Nanobody changes against bacteriophage lambda head decoration protein D

A phenylalanine sits in a short loop between a helix and a strand near the C-terminus of bacteriophage lambda head decoration protein D, a protein that stabilizes the phage capsid. Protein D was the target for the nanobody described here. All structures were computed, and every effect on binding was a judgment drawn from a model's assessment of the predicted interface, with nothing measured.

Target sequence: MPVLYETRRAGDFVLSEANGNLSRESIVIDSGVHLPGTVLGKVTATGKFVALAPAATDGSQTAAAVLRARADATDGDVNAVGYVRLAEVRADLLVWPAGIADEDKTEALQALAGAFLVAR

Starting nanobody sequence: QVQLQESGGGLVQPGGSLRLSCAASGDGFTIIGMGWYRQAPGHQRELVAVKPSSDTSIYTESVKGRFTISRDNARKMVYLQMNSLKPEDTAVYYCNALVLFREGSSSSYDHYWGQGTQVTVSS

Modelled complex:
Amino acid sequence: MPVLYETRRAGDFVLSEANGNLSRESIVIDSGVHLPGTVLGKVTATGKFVALAPAATDGSQTAAAVLRARADATDGDVNAVGYVRLAEVRADLLVWPAGIADEDKTEALQALAGAFLVAR
Amino acid sequence: QVQLQESGGGLVQPGGSLRLSCAASGDGFTIIGMGWYRQAPGHQRELVAVKPSSDTSIYTESVKGRFTISRDNARKMVYLQMNSLKPEDTAVYYCNALVLFREGSSSSYDHYWGQGTQVTVSS
């Protein structure tokens, strides 16, 4: 049995958020396995969330949420919770697509900041 | 270097109205959004309304339909029209601005707060 090294915890990237559920939304994850802190884009046609895809044209190229807890959509869509507004998050704990350019990270962070979701 | 100045608070009867105003001043920043928070004695500061850089307004549930936030970006002003006031709305109301500072290739985001204005709703 492999030992899972430094397992990420739900919300470990959150520095602050608004009261109640103002910062969070229920979301649907379309595919893949994602860690807490994954930057997500929203596919416009389906309203479902996938890992940020800067080269896409389906809406998922624009950062729209940060995943709160690990989600495993290997066997189909899963319900999850995302931070979509009014929160401060640790920049060093965000999870990005492999090989993402610094320019694309900056653009994604600006999109999140427009909803008062700020990486520090 | 960012200063926020609130006005418009006061004492009002239940069912009454007040309009809060806040002006941001200073140089070297971009306002991402502005908003209003409130704090009643013994409670944490809570969001009331915020107007991000988009045309969307975000309100806490207890004020929806009664409060309206608006911005004048040219004058760096934010307003809160408060109608149908209830005793539960009694609090110190704070203006907040989320700003972006750029210095060379670096940028940083920070919240700035006003000094607060008292709103008291009592019969």

Each step made one or more changes to the baseline, meaning the best design up to that point. Residues are numbered sequentially along each chain, without an antibody numbering scheme. The starting nanobody could not be placed reliably on the target, so its residues had no contacts to describe.

Step 1 changed Leu98 to Lys and Tyr109 to Phe, both in the binder's CDR3. The pair was predicted to be deleterious, and the binding pose stayed uncertain. One change put a charge in place of a hydrocarbon side chain and the other removed a ring hydroxyl, but their effects could not be separated.

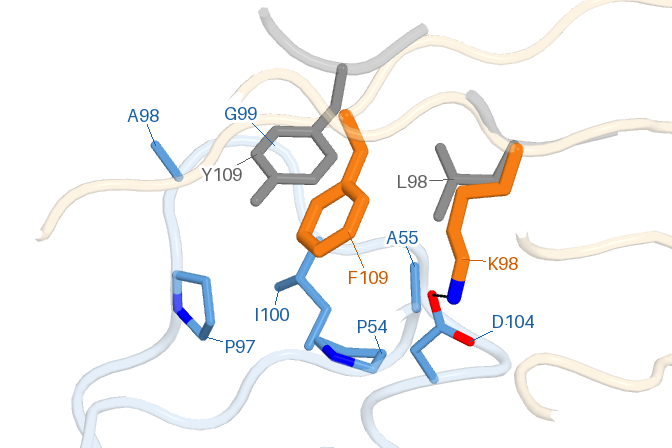
Leu98 to Lys and Tyr109 to Phe near target Pro54, Pro97, Ile100 and Asp104, with the old binder laid onto the new pose, old side chains in gray, new ones in orange and target residues in blue. These views use one predicted model apiece and draw its polar contacts as dashes; the text counts only contacts that most of the models share.

Step 2 changed Ile32 to Gln in CDR1 of the starting nanobody, exchanging a branched hydrophobic side chain for a polar amide. The modelled interface deteriorated. No dependable pose emerged, so there were no contacts to explain the result.

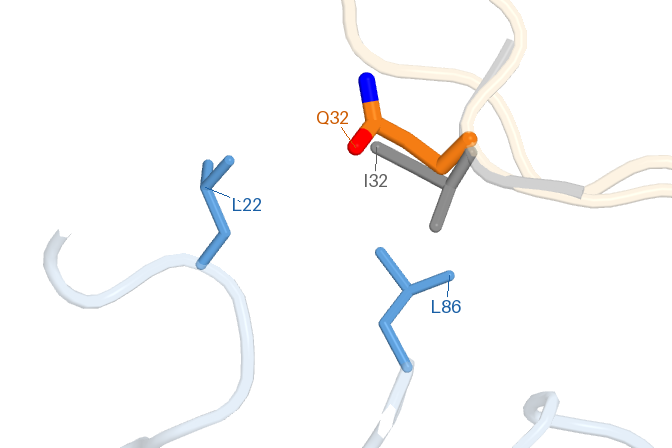
Ile32 to Gln near target Leu22 and Leu86, with the old binder laid onto the new pose.

Step 3 changed the binder's Ile32 to Val and Gly33 to Leu in CDR1, along with Tyr59 to Leu in CDR2. The combination was predicted to be damaging, and the starting design remained the baseline. The nanobody still had no settled position, and no single change could be blamed.

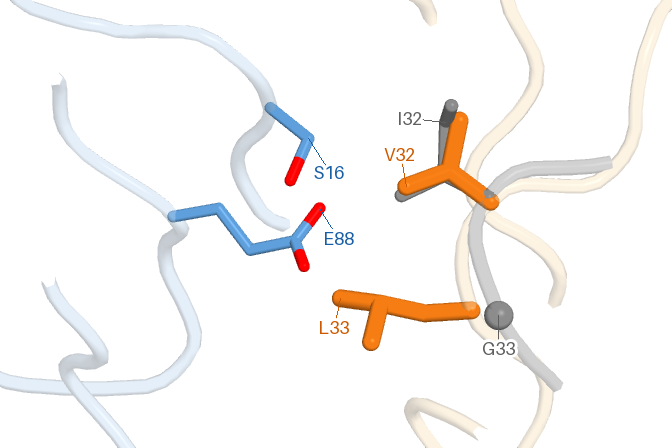
Ile32 to Val and Gly33 to Leu near target Ser16 and Glu88, with the old binder laid onto the new pose.

Step 4 changed Ile32 to Asn in the binder's CDR1, and Arg102 to Trp and Tyr109 to Asp in its CDR3. This set was predicted to be deleterious and was dropped. It shifted the charge of CDR3 in the negative direction, but without a trustworthy pose there was no telling whether that mattered.

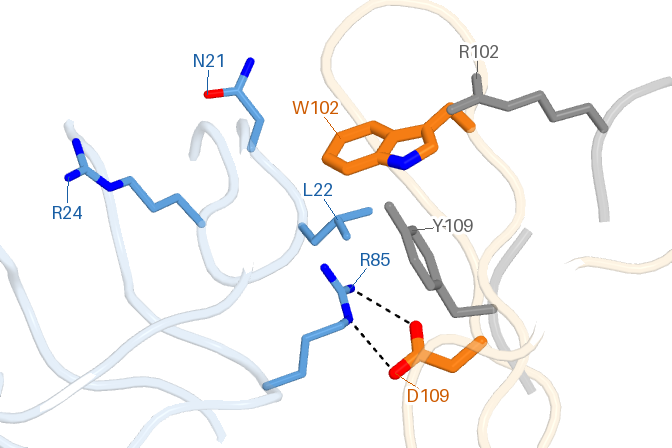
Tyr109 to Asp and Arg102 to Trp near target Asn21, Leu22, Arg24 and Arg85, with the old binder laid onto the new pose.

Step 5 changed the binder's Ser53 to Ala in CDR2 and Asp110 to Glu in CDR3, neither of which had a known partner on the target. The modelled interface improved greatly, and both changes entered the baseline. The nanobody now took a defined pose, with Ala53 grazing target Gly114 at the end of a helix and Glu110 just reaching target Arg120 on a strand. Losing a hydroxyl may have eased the approach to the helix, and the longer acid may have come closer to the arginine's positive charge. Such faint contacts hardly explained so large a gain, however, and neither change was tested alone.

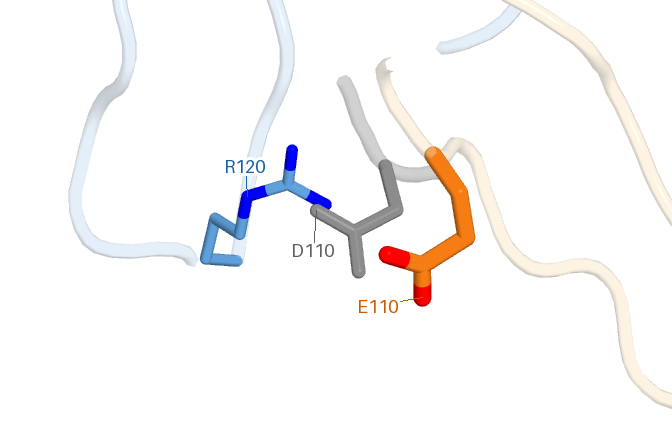
Asp110 to Glu beside target Arg120.

Step 6 changed Pro52 to Leu in the binder's CDR2, and Leu98 to Ile and Arg102 to Val in its CDR3. Pro52 had rested on target Phe116, Leu98 had lain against target Phe116 and Val118, and Arg102 had brushed target Gln110. Together the changes were predicted to be damaging, and they were not kept. The nanobody moved to a different pose, in which Leu52 met target Leu86, Ile98 met target Arg85, Leu86, Ala115 and Phe116, and Val102 had no lasting contact. Reshaping the side chains around target Phe116 may have spoiled the earlier fit, even though they stayed hydrophobic.

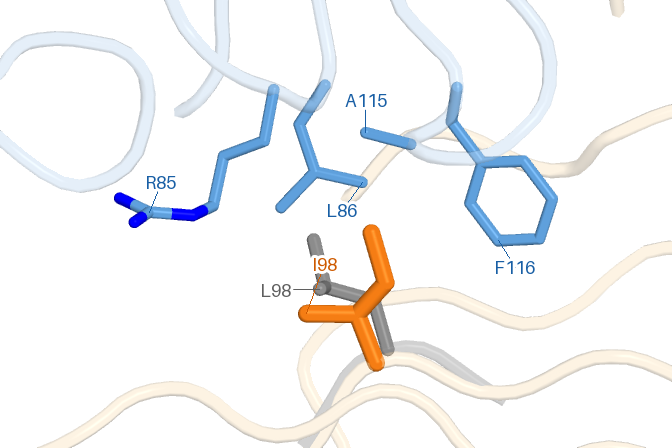
Leu98 to Ile with target Arg85, Leu86, Ala115 and Phe116, the old binder being laid onto the new pose.

Step 7 changed the binder's Ile32 to Ser. This CDR1 isoleucine had made only glancing contact with target Ala113 and Gly114. The change was predicted to be strongly deleterious, and the defined pose was lost. Alanine and glycine offer a flat surface with no polar side chains, which a small hydroxyl-bearing residue was probably ill suited to cover. Ile32 may also have supported the binder's own loops.

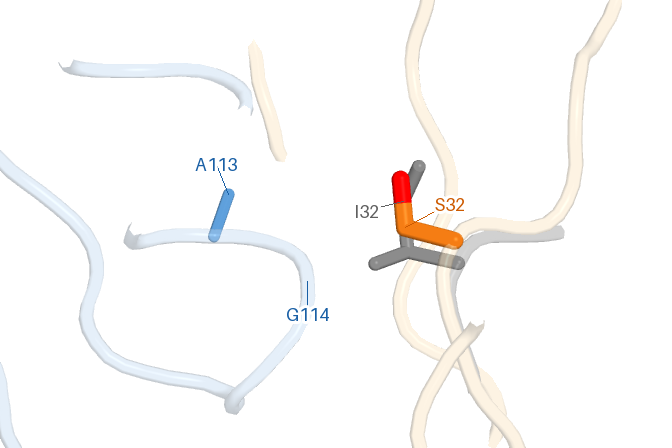
Ile32 to Ser beside target Ala113 and Gly114.

Step 8 changed Pro52 to Gly in the binder's CDR2, removing the ring that had leaned on target Phe116. This was predicted to be advantageous and was carried forward. Gly52 itself only skimmed target Gly114 and Phe116, but the interface shifted around it. Binder Ile32 settled against target Ala113, binder Val50 moved from target Leu86 to Phe116, and binder Arg102 formed a hydrogen bond to target Gln110. In exchange, binder Thr60 lost its hydrogen bond to target Asn19, and binder His111 left Phe116. The room and backbone freedom of glycine probably let other residues seat better against the helix end.

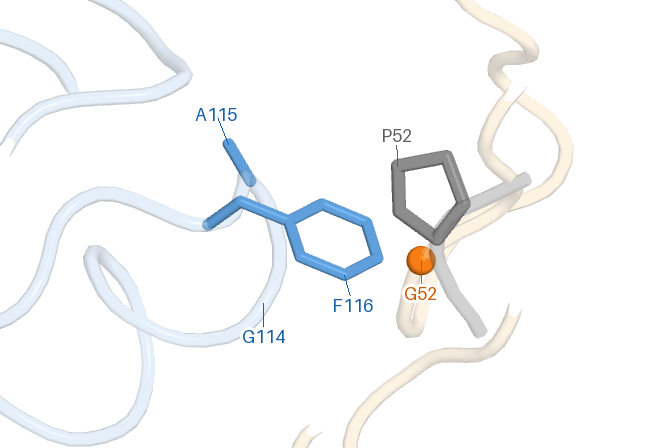
Pro52 to Gly beside target Gly114, Ala115 and Phe116.

Step 9 changed Tyr109 to His in the binder's CDR3. The tyrosine had lain across target Ala113 and Val118 and made a backbone hydrogen bond with target Arg120. The modelled interface deteriorated sharply, and the variant could no longer be placed with confidence. Histidine kept a ring, but a smaller and more polar one, which was likely a poor cover for the nonpolar patch between helix and strand.

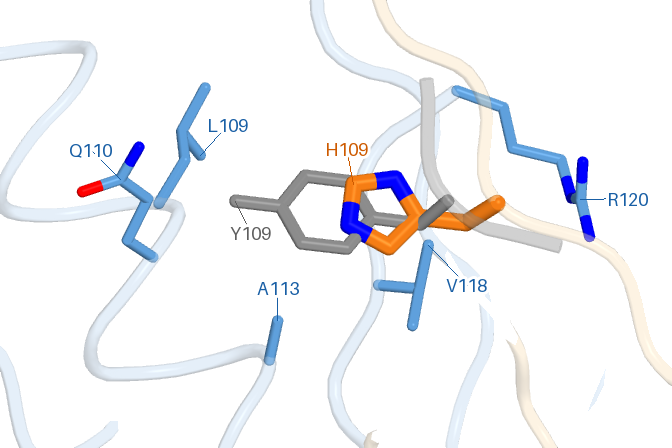
Tyr109 to His among target Leu109, Gln110, Ala113, Val118 and Arg120.

Step 10 changed the binder's Ile58 to Tyr in CDR2 and Tyr109 to Ile in CDR3. Ile58 had sat against target Arg85 and Leu86, while Tyr109 had engaged target Ala113, Val118 and Arg120. The pair was predicted to be highly damaging. In the altered pose, Tyr58 occupied the Ala113 and Val118 patch and Ile109 lay against Arg85. A tyrosine arriving there from another loop suggested that the patch suited this ring, though the rearranged complex was a poor substitute.

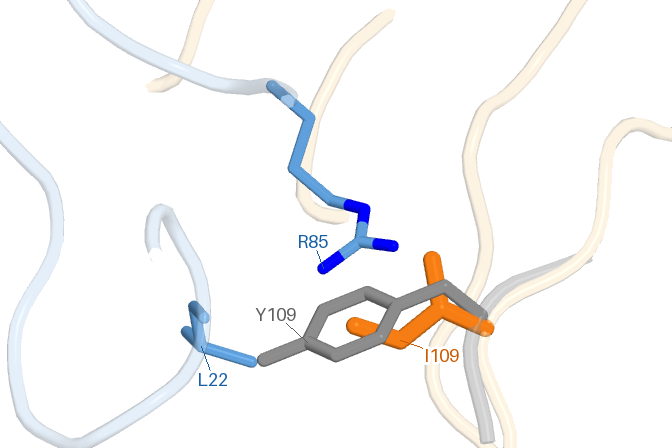
Tyr109 to Ile near target Leu22 and Arg85, with the old binder laid onto the new pose.

Step 11 changed the binder's Gly52 to Tyr, where the glycine had lightly touched target Gly114 and Phe116. The change was predicted to be severely deleterious, and no reliable pose remained. With CDR2 so close to the target, there was probably no space for an aromatic ring, a reading consistent with glycine having outdone proline.

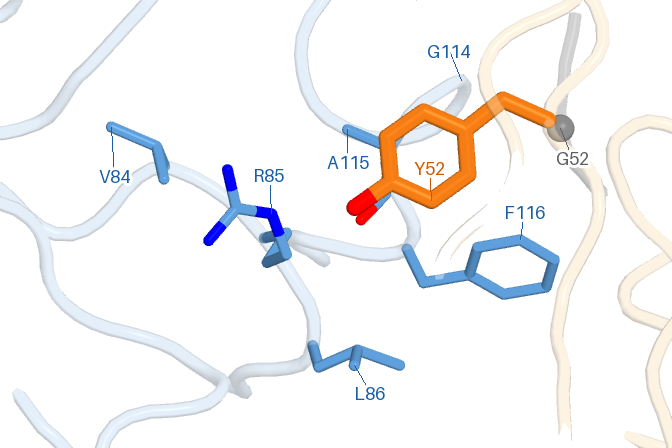
Gly52 to Tyr near target Arg85, Leu86, Gly114 and Phe116, with the variant laid onto the earlier design's pose.

Step 12 changed the binder's Ile32 to Gln and Ala53 to Asn. Ile32 had pressed on target Ala113, and the backbone of Ala53 had been hydrogen bonded to that of target Gly114. The modelled interface deteriorated greatly, leaving the nanobody's position unresolved. Both changes brought amides toward the helix end, where burying them without polar partners would be costly, but either could have been responsible.

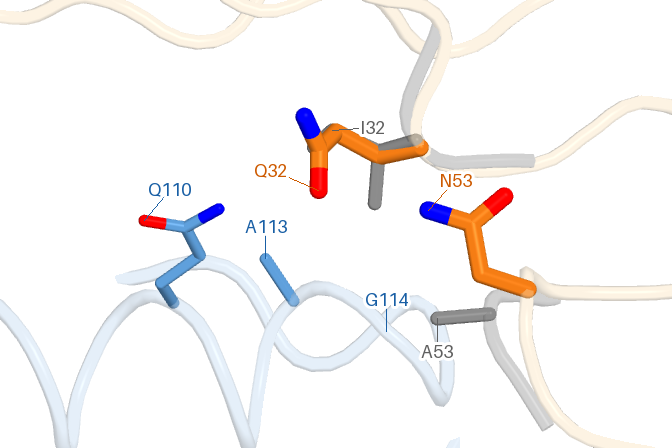
Ile32 to Gln and Ala53 to Asn near target Gln110, Ala113 and Gly114, with the variant laid onto the earlier design's pose.

Step 13 changed Ile32 to Thr, Ala53 to Leu and Tyr109 to Asn, one in each of the binder's CDRs. Between them, the old residues had contacted target Ala113, Gly114, Val118 and Arg120. The set was predicted to be very damaging, and the baseline remained the design from step 8. Again there was no dependable pose. Reduced hydrophobic cover at positions 32 and 109 and crowding at position 53 were all plausible causes.

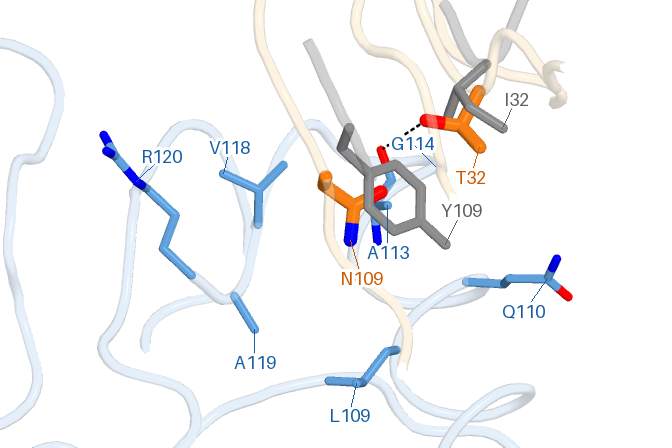
Tyr109 to Asn and Ile32 to Thr among target Gln110, Ala113, Gly114, Val118 and Arg120.

Step 14 changed Val50 to Leu in the binder's CDR2, where the valine had been in contact with target Phe116. This was predicted to be beneficial and joined the baseline. Leu50 reached both target Leu86 and Phe116, so the longer side chain likely filled the hydrophobic space between them better. Binder Ala53 also closed onto target Gly114 and binder Thr56 onto target Ala115, while binder Leu47 lost contact with Leu86.

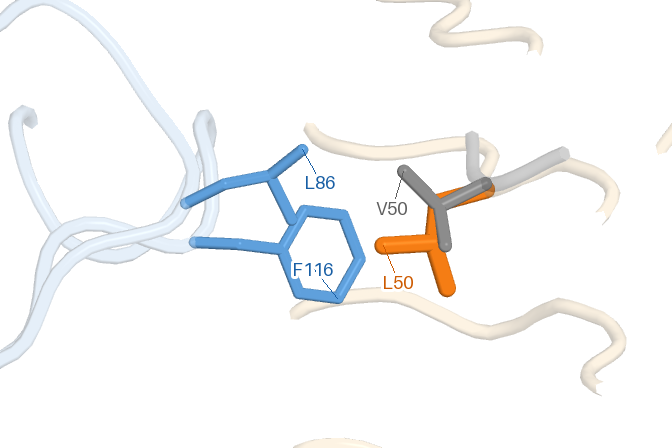
Val50 to Leu beside target Leu86 and Phe116.

Step 15 changed Ser54 to Gly, Thr56 to Trp and Ser57 to Thr, all in the binder's CDR2. Thr56 had rested on target Ala115, and neither serine had held a consistent contact. The modelled interface improved, and all three changes were kept. Trp56 spread over target Arg85, Ala115 and Phe116, while Gly54 and Thr57 found no steady partner. Binder His111 returned to Phe116, but binder Leu50 lost target Leu86, and binder Ile58 lost both Arg85 and Leu86. A broad indole suits nonpolar surfaces and the flat face of an arginine, which offered a plausible reason, although the other two changes could have helped by reshaping the loop.

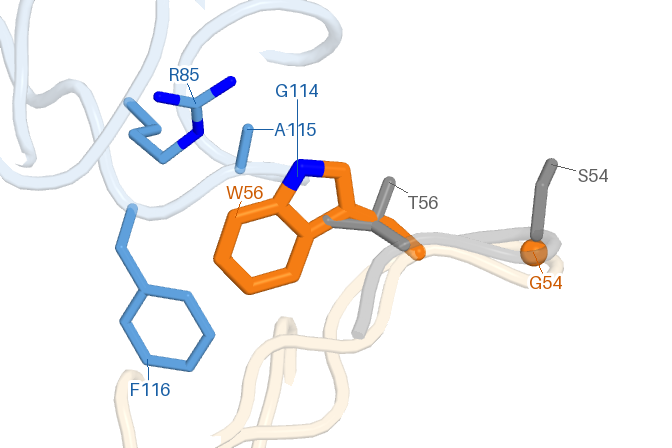
Thr56 to Trp and Ser54 to Gly beside target Arg85, Gly114, Ala115 and Phe116.

Step 16 changed the binder's Tyr109 to Met. The tyrosine had still covered target Ala113 and Val118 and held its backbone hydrogen bond with target Arg120. The change was predicted to be deleterious. Met109 preserved those interactions and also touched target Gln110, so the contacts alone did not explain the loss. A flexible chain may have covered the patch less effectively than a broad, rigid ring.

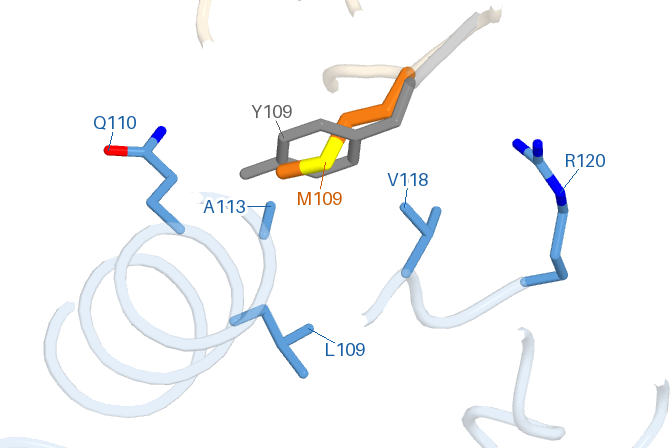
Tyr109 to Met among target Leu109, Gln110, Ala113, Val118 and Arg120.

The best design overall came from step 15, with a confidently modelled interface that was predicted to be far better than the start. It carried Val50 to Leu, Pro52 to Gly, Ser53 to Ala, Ser54 to Gly, Thr56 to Trp and Ser57 to Thr in CDR2, and Asp110 to Glu in CDR3.

Final nanobody sequence: QVQLQESGGGLVQPGGSLRLSCAASGDGFTIIGMGWYRQAPGHQRELVALKGAGDWTIYTESVKGRFTISRDNARKMVYLQMNSLKPEDTAVYYCNALVLFREGSSSSYEHYWGQGTQVTVSS

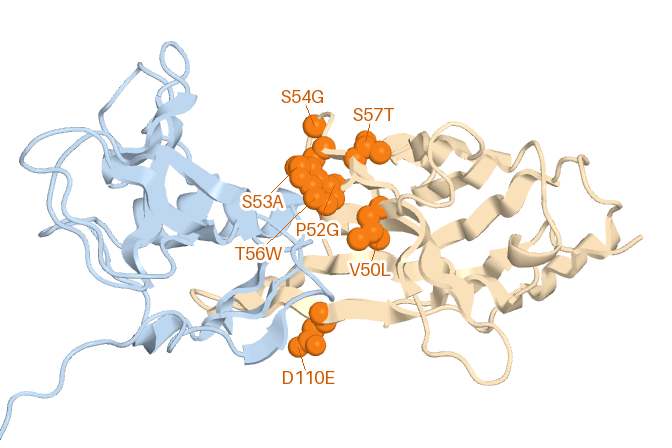
The whole final complex, with the target in pale blue, the binder in pale orange and the side chains that differ from the start as orange spheres.

The predictions favored a mostly hydrophobic binder surface over target Ala113, Phe116 and Val118. Binder Leu50, Trp56, Leu98 and His111 surrounded Phe116, with the tryptophan extending to target Arg85 and Ala115. Binder Ile32 covered Ala113, and binder Leu98 and Tyr109 bridged from there to Val118. Small residues were favored where CDR2 met the helix end: glycine at position 52, and alanine at position 53 with its backbone hydrogen bond to target Gly114. Further hydrogen bonds linked binder Arg102 to target Gln110 and, through backbone, binder Tyr109 to target Arg120.

The predictions argued against polar side chains at binder position 32, bulk at position 52 and replacing the tyrosine at position 109, even with a residue that kept its contacts. Larger side chains at position 53 also looked unfavorable, though they were only tried alongside other changes.